# Minibinder mutations against a polymerase beta nucleotidyltransferase domain

The target is a polymerase beta nucleotidyltransferase domain-containing protein from the Parcubacteria group.

Target sequence: MSKDKVKKIVCSYAAELKKSNFPFASIFWFGSTAKGLANKFSDIDVAIFSDKLRRFENSSALWMAGSNVDGRIEPHGFTVADFNDKNNPMVNEIKKTGIRIV

Starting minibinder: MSIFEIVFEGIKAFFKALREYAQEIIDEIKAAAKEAGIDAEEEIKKLENELLEEIKEARKETLKILIKAKKKYDKYEKKNNN

The two are predicted to dock like this:
Amino acid sequence: MSKDKVKKIVCSYAAELKKSNFPFASIFWFGSTAKGLANKFSDIDVAIFSDKLRRFENSSALWMAGSNVDGRIEPHGFTVADFNDKNNPMVNEIKKTGIRIV
Amino acid sequence: MSIFEIVFEGIKAFFKALREYAQEIIDEIKAAAKEAGIDAEEEIKKLENELLEEIKEARKETLKILIKAKKKYDKYEKKNNN
Repeated sequence: MSKDKVKKIVCSYAAELKKSNFPFASIFWFGSTAKGLANKFSDIDVAIFSDKLRRFENSSALWMAGSNVDGRIEPHGFTVADFNDKNNPMVNEIKKTGIRIV
Repeated sequence: MSIFEIVFEGIKAFFKALREYAQEIIDEIKAAAKEAGIDAEEEIKKLENELLEEIKEARKETLKILIKAKKKYDKYEKKNNN
């Protein structure tokens, strides 16, 4: 699975969230697919920074949107404040190797 | 954490594990074909696509069921909380 093909999938996911007015501050693509190290069964890791993800309705909508685009999408929810948390290893990875989509 | 959130986490974990297991099965089939000297590349590619599509559809349907159940539960709660 090419990096260009995965990027198109992630952009479609971001567009789906925008069209539905899902409340987010930013969206990053990260993980093995963003690094070009993935196979066909790899998760497509997407970070969504939003303070609205504690509600079941918003969290489930985030995952349903992924399933409508590509079932390999794995959304990871963070608060807006988490972006500045230097002690969060996943946020550190997103900042080092992630690609901002929105 | 509500029961709906617990089940939601379980669904996410289950379908992630299912996809990982499907990869393991595909890798074993590839290795067996290579050892037997059988060229099965097109058949394996077809199986990969079918497994991914079936897993995707099953996850989608399972999430729909949970979302529907949450909506019914919320309607019940509103009636009993005035």

Nobody measured binding here; all structures and outcomes come from a structure prediction model.

## The contacts with target F56 and W63

Step 1 mutates the starting design, the initial reference. I'd call F4L/L66V a loser for predicted binding. Binder F4 on helix 1 and L66 on helix 2 both rest against target F56, and with smaller side chains at both sites the model finds no reliable pose. Thinner cover over that aromatic ring may be responsible, though the mutations cannot be judged separately.

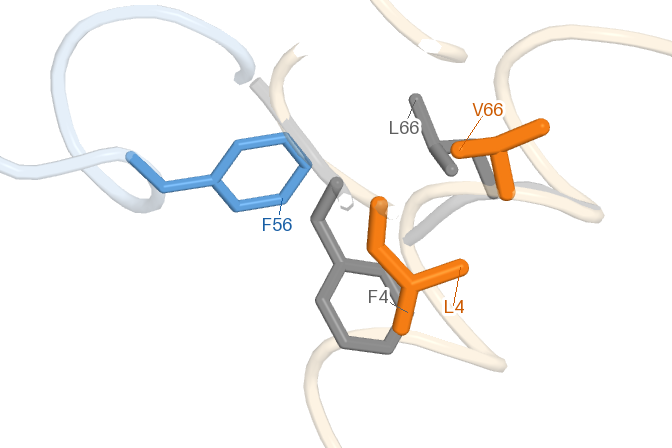
F4L/L66V overlaid on the earlier pose near target F56, with old side chains in gray, new ones in orange and target residues in blue. Only one of the repeated predictions is pictured each time, with dashes for its possible hydrogen bonds; the description keeps to bonds found in a majority of the models.

Step 2 is L63D, and predicted binding is sharply up. On helix 2, the leucine simply leans on target W63, whereas the aspartate hydrogen-bonds to target W63 and S67 and touches M64. Binder F15 and R59 also pick up contacts with target W63, while a few others lapse. Tryptophan and serine both carry hydrogen-bond donors, which probably makes a short acceptor a better match than a hydrocarbon. L63D joins the reference.

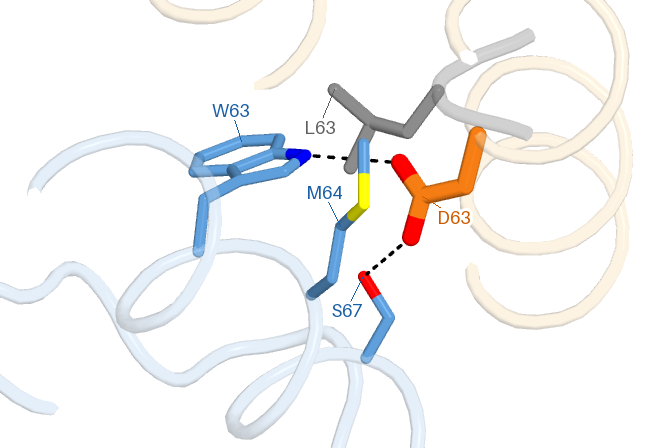
L63D with target W63, M64 and S67.

## Around target K40, F41 and R72

With S2N/L52Q in step 3, the binder is predicted to hold the target much less firmly. Binder position 2, in a loop, has no stable contact either way. L52 on helix 2 nestles against target K40, F41 and R72, while glutamine keeps only K40. Binder R19 and I26 lose contacts with target F41 too. A polar amide seems poorly suited to this patch, although the pair leaves the cause unproven.

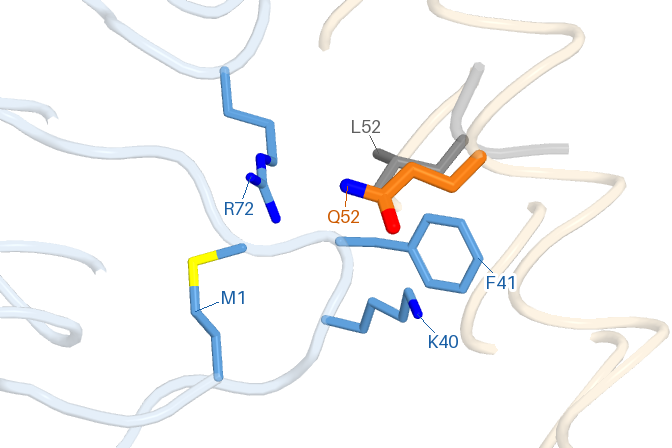
L52Q with target K40, F41 and R72.

In step 4, the L52I/K70M variant is expected to bind far less tightly than the reference. Isoleucine still meets target K40 and F41 but misses R72. Methionine, farther along helix 2, touches target F56 and E57 but cannot form the lysine's salt bridge to E57. Binder K12 and F15 also come away from target W63. Either the altered branching or the lost charge could be at fault.

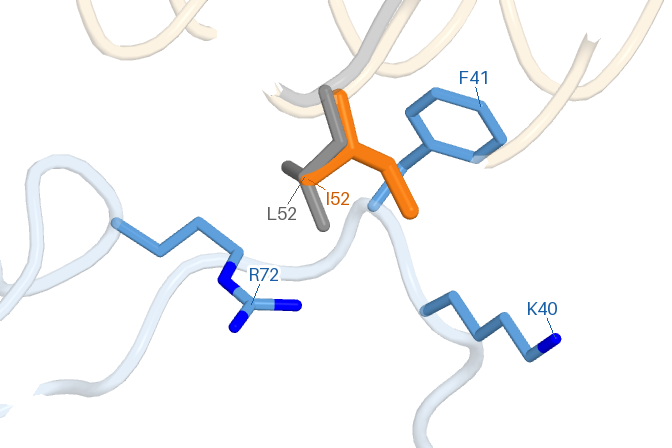
L52I with target K40, F41 and R72.

## Helix 1 against target W63

Step 5 tries K12R, and the modelled binder is much looser than the reference. The lysine lies against target W63; with arginine, no trustworthy complex emerges. The charge is unchanged, so the broader guanidinium group may fit poorly, but the contacts do not settle the reason.

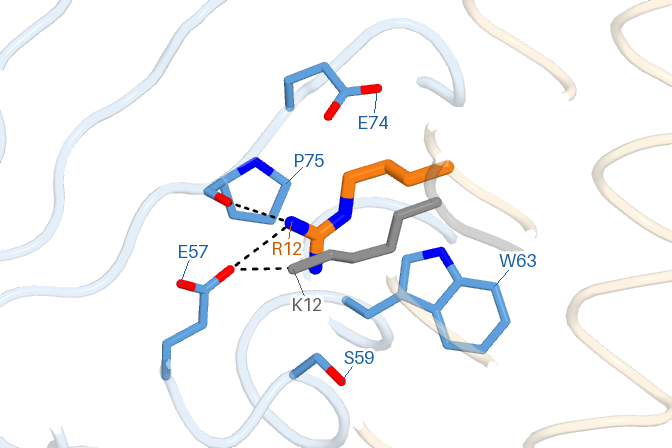
K12R with target E57, S59, W63, E74 and P75.

In step 6, F8Q renders the binder far less sticky in the prediction. Binder F8 sits against target F56, S60 and W63, and the glutamine variant cannot be placed with confidence. A large nonpolar ring probably links the two target aromatics in a way that a flexible amide cannot.

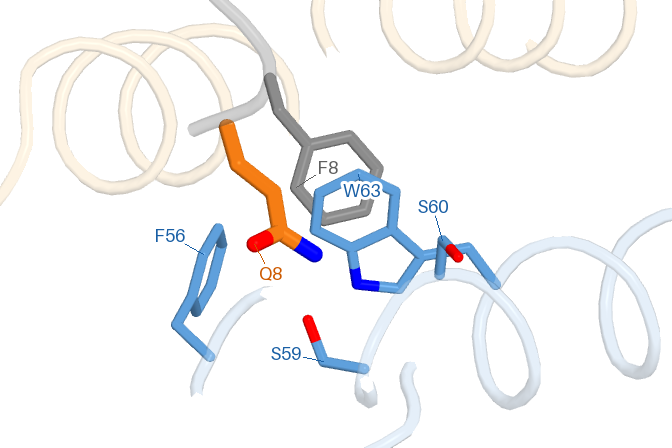
F8Q with target F56, S59, S60 and W63.

## The target's K40–F41 loop and the binder's ends

I'd call K45E/N82Q, step 7, a winner for predicted binding. Binder K45 on helix 2 has no lasting contact, while glutamate just grazes target K40. The binder's C-terminal residue makes no steady contact as asparagine or glutamine. Replacing a positive charge with a negative one near a target lysine is a plausible benefit, but the contact is faint and neither mutation is tested alone. Both are carried forward.

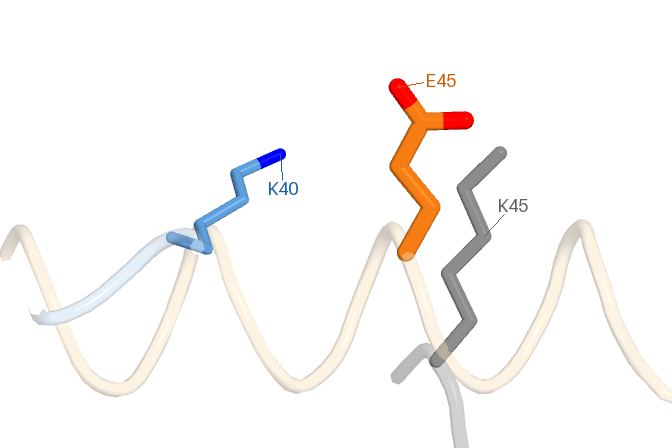
K45E with target K40.

Step 8 takes L52Q by itself, and computed binding is steeply down. The reference leucine contacts target K40, F41 and R72, whereas glutamine leaves the model without a dependable pose. This mutation is enough for a large predicted loss, which suggests that the ring of target F41 and the hydrocarbon stems of its charged neighbors need a nonpolar partner.

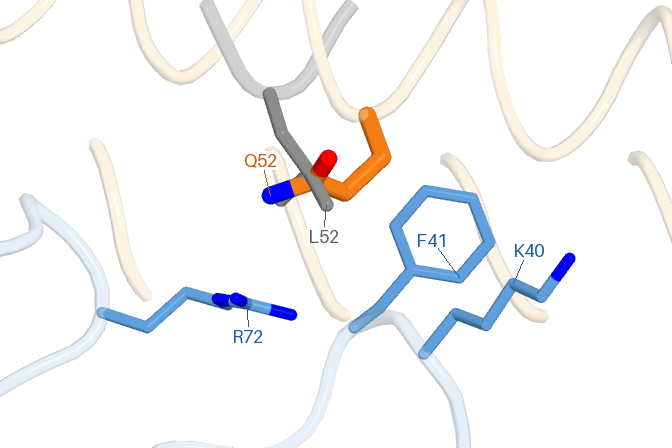
L52Q with target K40, F41 and R72.

With S2N alone in step 9, the modelled binder holds the target about as firmly as before. Neither small polar residue engages the target steadily from the binder's N-terminal loop. Together with step 8, this points to L52Q as the cause of the step 3 result. The reference keeps S2.

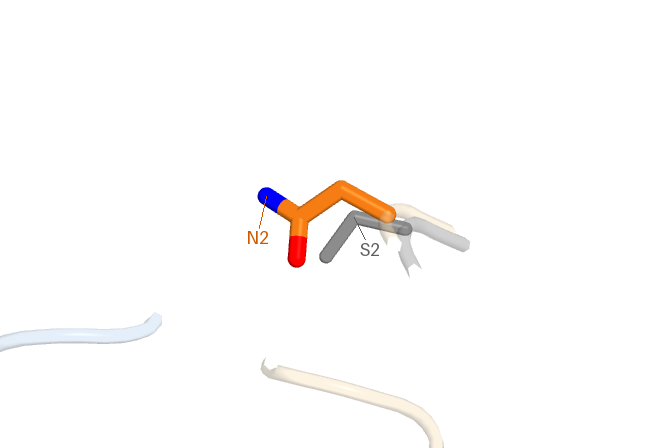
S2N, with no target residue near enough to draw.

In step 10, the E48Y variant is predicted to bind much less tightly than the reference. Binder E48 on helix 2 touches target K40 and F41 and forms a salt bridge with K40. Tyrosine holds no stable contact, and the whole pose shifts: binder F8, K12 and F15 leave target W63, and binder E20 comes close to the like-charged target D43. The glutamate may help keep the helices in register on the target.

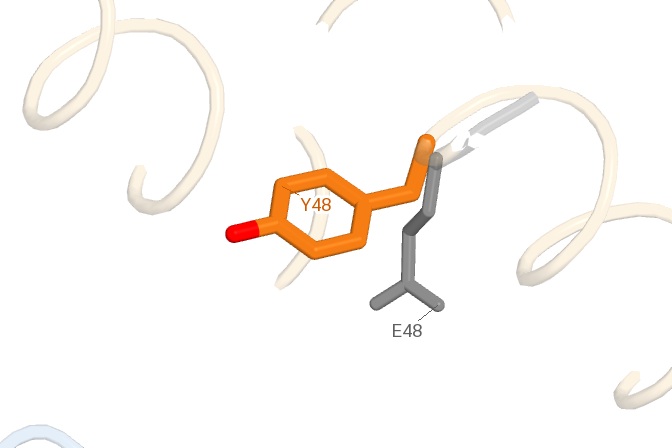
E48Y with the old binder overlaid on the new pose and no target residue near enough to draw.

Step 11 introduces A22I on helix 1, and the computed complex is tighter than the reference. Both alanine and isoleucine touch target F41, but the larger side chain presumably covers more of the ring. Next door, binder Q23 gains a hydrogen bond to the backbone of target F41. Elsewhere, binder K56 reaches target N68 and binder K70 leaves target F56. A22I enters the reference.

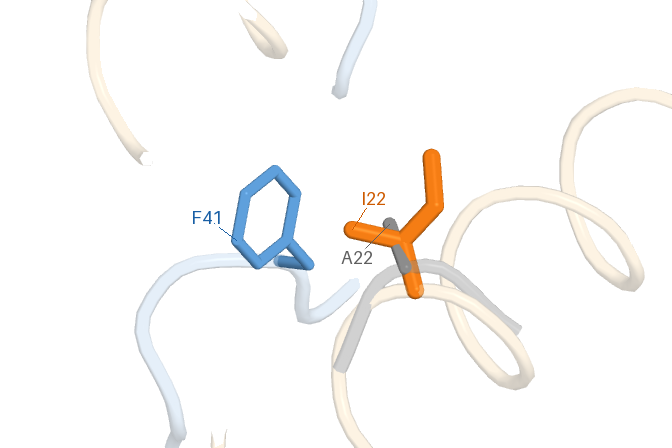
A22I with target F41.

## The target's backbone near G71 and the F41 patch

In step 12, R59H makes the predicted binder far less sticky. From helix 2, R59 hydrogen-bonds to the backbone of target W63, G71 and I73 and to the side chain of S67, while lying along W63. Histidine yields no credible pose. It is shorter, usually uncharged and has fewer donors, so it probably cannot span these acceptors.

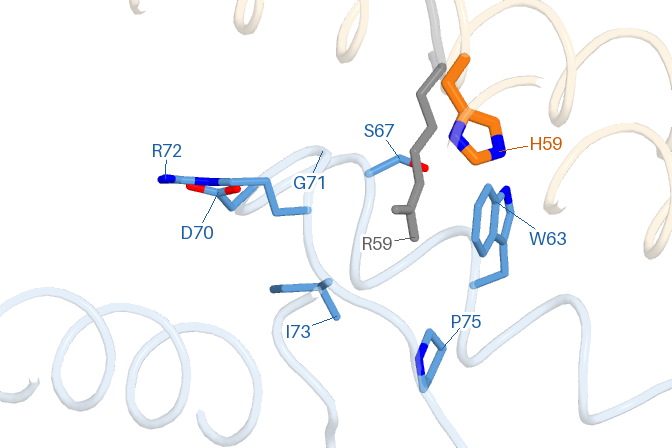
R59H overlaid on the earlier pose, with target W63, S67, G71 and I73 among the residues drawn.

I'd call E48K, step 13, a heavy loser for predicted binding. In this reference, binder E48 rests against target K40 and F41, though the salt bridge is no longer seen. With lysine, the model cannot settle on a binding mode. Repulsion from target K40 may contribute, but uncharged tyrosine also fares badly, so losing the acid itself could be the common cause.

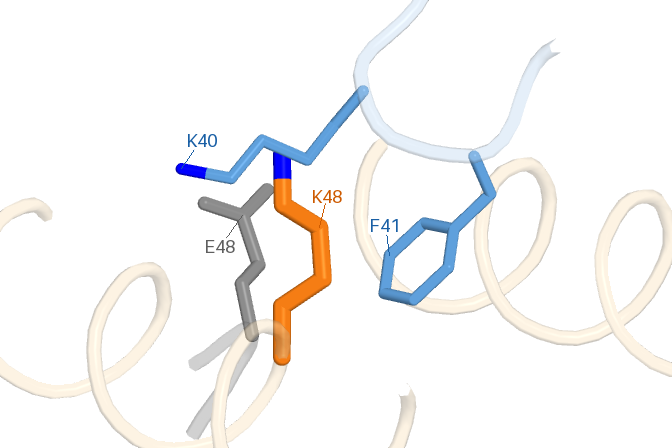
E48K overlaid on the earlier pose near target K40 and F41.

For I22W in step 14, predicted binding is essentially flat. Tryptophan contacts target F41 as isoleucine does, and binder K70 regains target F56. The site appears to reward more nonpolar bulk than alanine offers and to have room for an indole, with no clear benefit beyond isoleucine. The reference keeps I22.

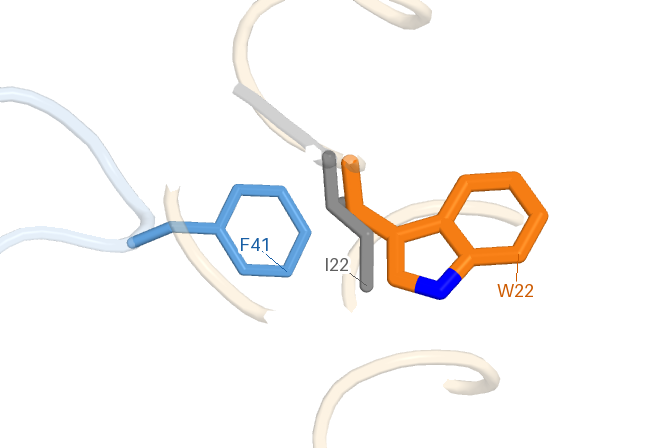
I22W with target F41.

With Q23D/R59Q in step 15, the binder is expected to hold the target far less firmly. Binder Q23 touches target N39 and F41 and hydrogen-bonds to the backbone of K40 and F41, while binder R59 ties into the target backbone around G71. The double mutant has no convincing pose. Aspartate lacks glutamine's reach and donor group, and glutamine lacks arginine's length and charge, so either mutation could account for the loss.

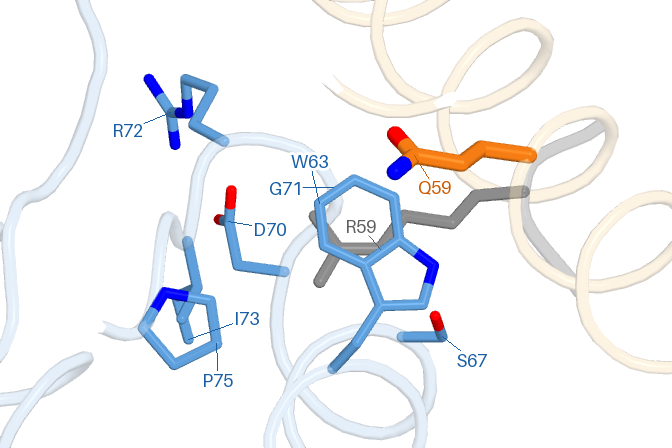
R59Q overlaid on the earlier pose, with target W63, S67, G71 and I73 among the residues drawn.

## The target helix from W63 to S67

In step 16, the D63E/L66V variant is predicted to bind much less tightly than the reference. Glutamate keeps the aspartate's hydrogen bond to target S67 but loses the bond to W63 and the contact with M64. Binder L66, which now leans on target M64, drops out of steady contact as valine. One side chain may be too long and the other too short. L66V appears in both this step and step 1, but never alone.

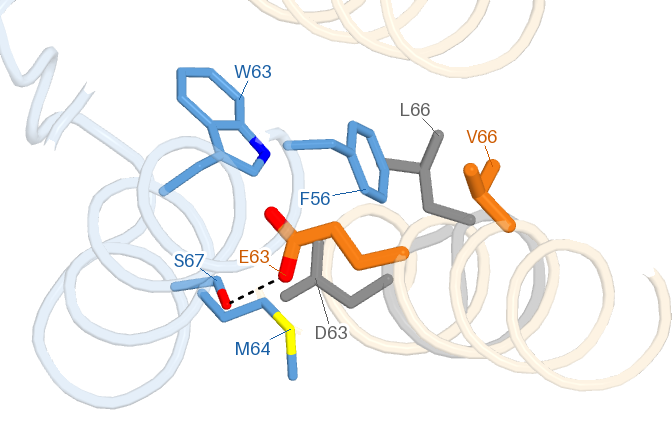
D63E/L66V with target F56, W63, M64 and S67.

Step 17 is F15Y on helix 1, and the modelled binder is roughly on par with the reference. Either ring sits against target W63, and the added hydroxyl finds no hydrogen-bond partner on the target. The aromatic contact appears to be preserved, and the reference keeps F15.

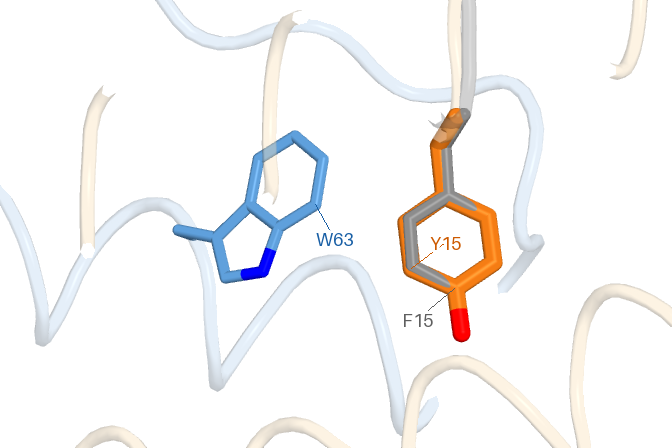
F15Y with target W63.

In step 18, R59Y leaves the binder far less sticky in the model. The arginine's hydrogen bonds to target W63, S67, G71 and I73 give way to a complex that cannot be placed reliably. Tyrosine is large, but its rigid ring and lone hydroxyl seem no better than histidine at replacing a flexible side chain rich in donors.

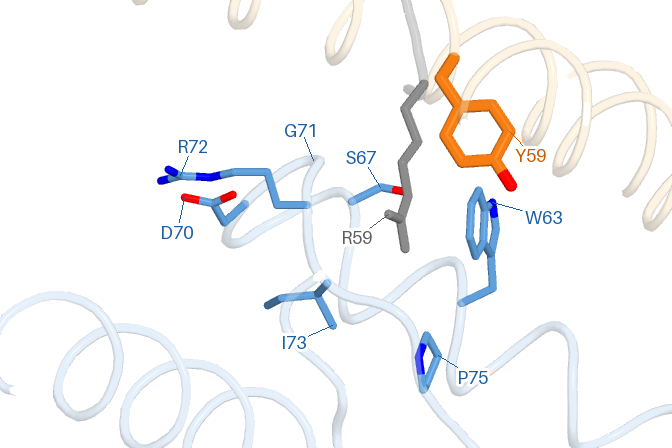
R59Y overlaid on the earlier pose, with target W63, S67, G71 and I73 among the residues drawn.

## What the target favors

The best design is the reference from step 11, carrying A22I, K45E, L63D and N82Q. It has a confidently modelled interface and is predicted to bind far better than the start.

Final sequence: MSIFEIVFEGIKAFFKALREYIQEIIDEIKAAAKEAGIDAEEEIEKLENELLEEIKEARKETDKILIKAKKKYDKYEKKNNQ

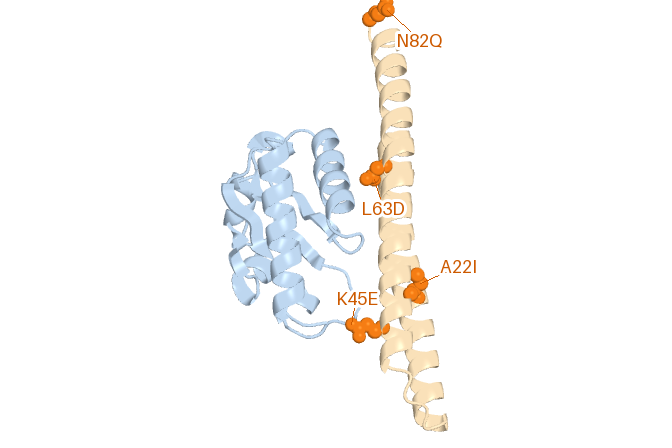
The final complex, with the target in pale blue, the binder in pale orange and the side chains that differ from the start as orange spheres.

Along the target helix, the predictions favor short, acidic D63 on the binder to accept hydrogen bonds from target W63 and S67, with binder R59 alongside donating to the target backbone. They also favor nonpolar cover for target F56 and W63, with phenylalanine at binder position 8, lysine over arginine at 12, and either phenylalanine or tyrosine at 15.

Around target K40 and F41, they favor leucine at binder position 52, a sizeable hydrophobic residue at 22 and glutamate at 48. Glutamate at 45 may help too. Binder F4, Q23, L66 and K70 look worth keeping, although each is changed only as part of a pair.

The predictions argue against polar amides at binder positions 8 and 52, against replacing R59, and against removing the acid that faces target K40. Even conservative swaps at the interface call for caution, since side-chain length and shape appear to matter alongside charge.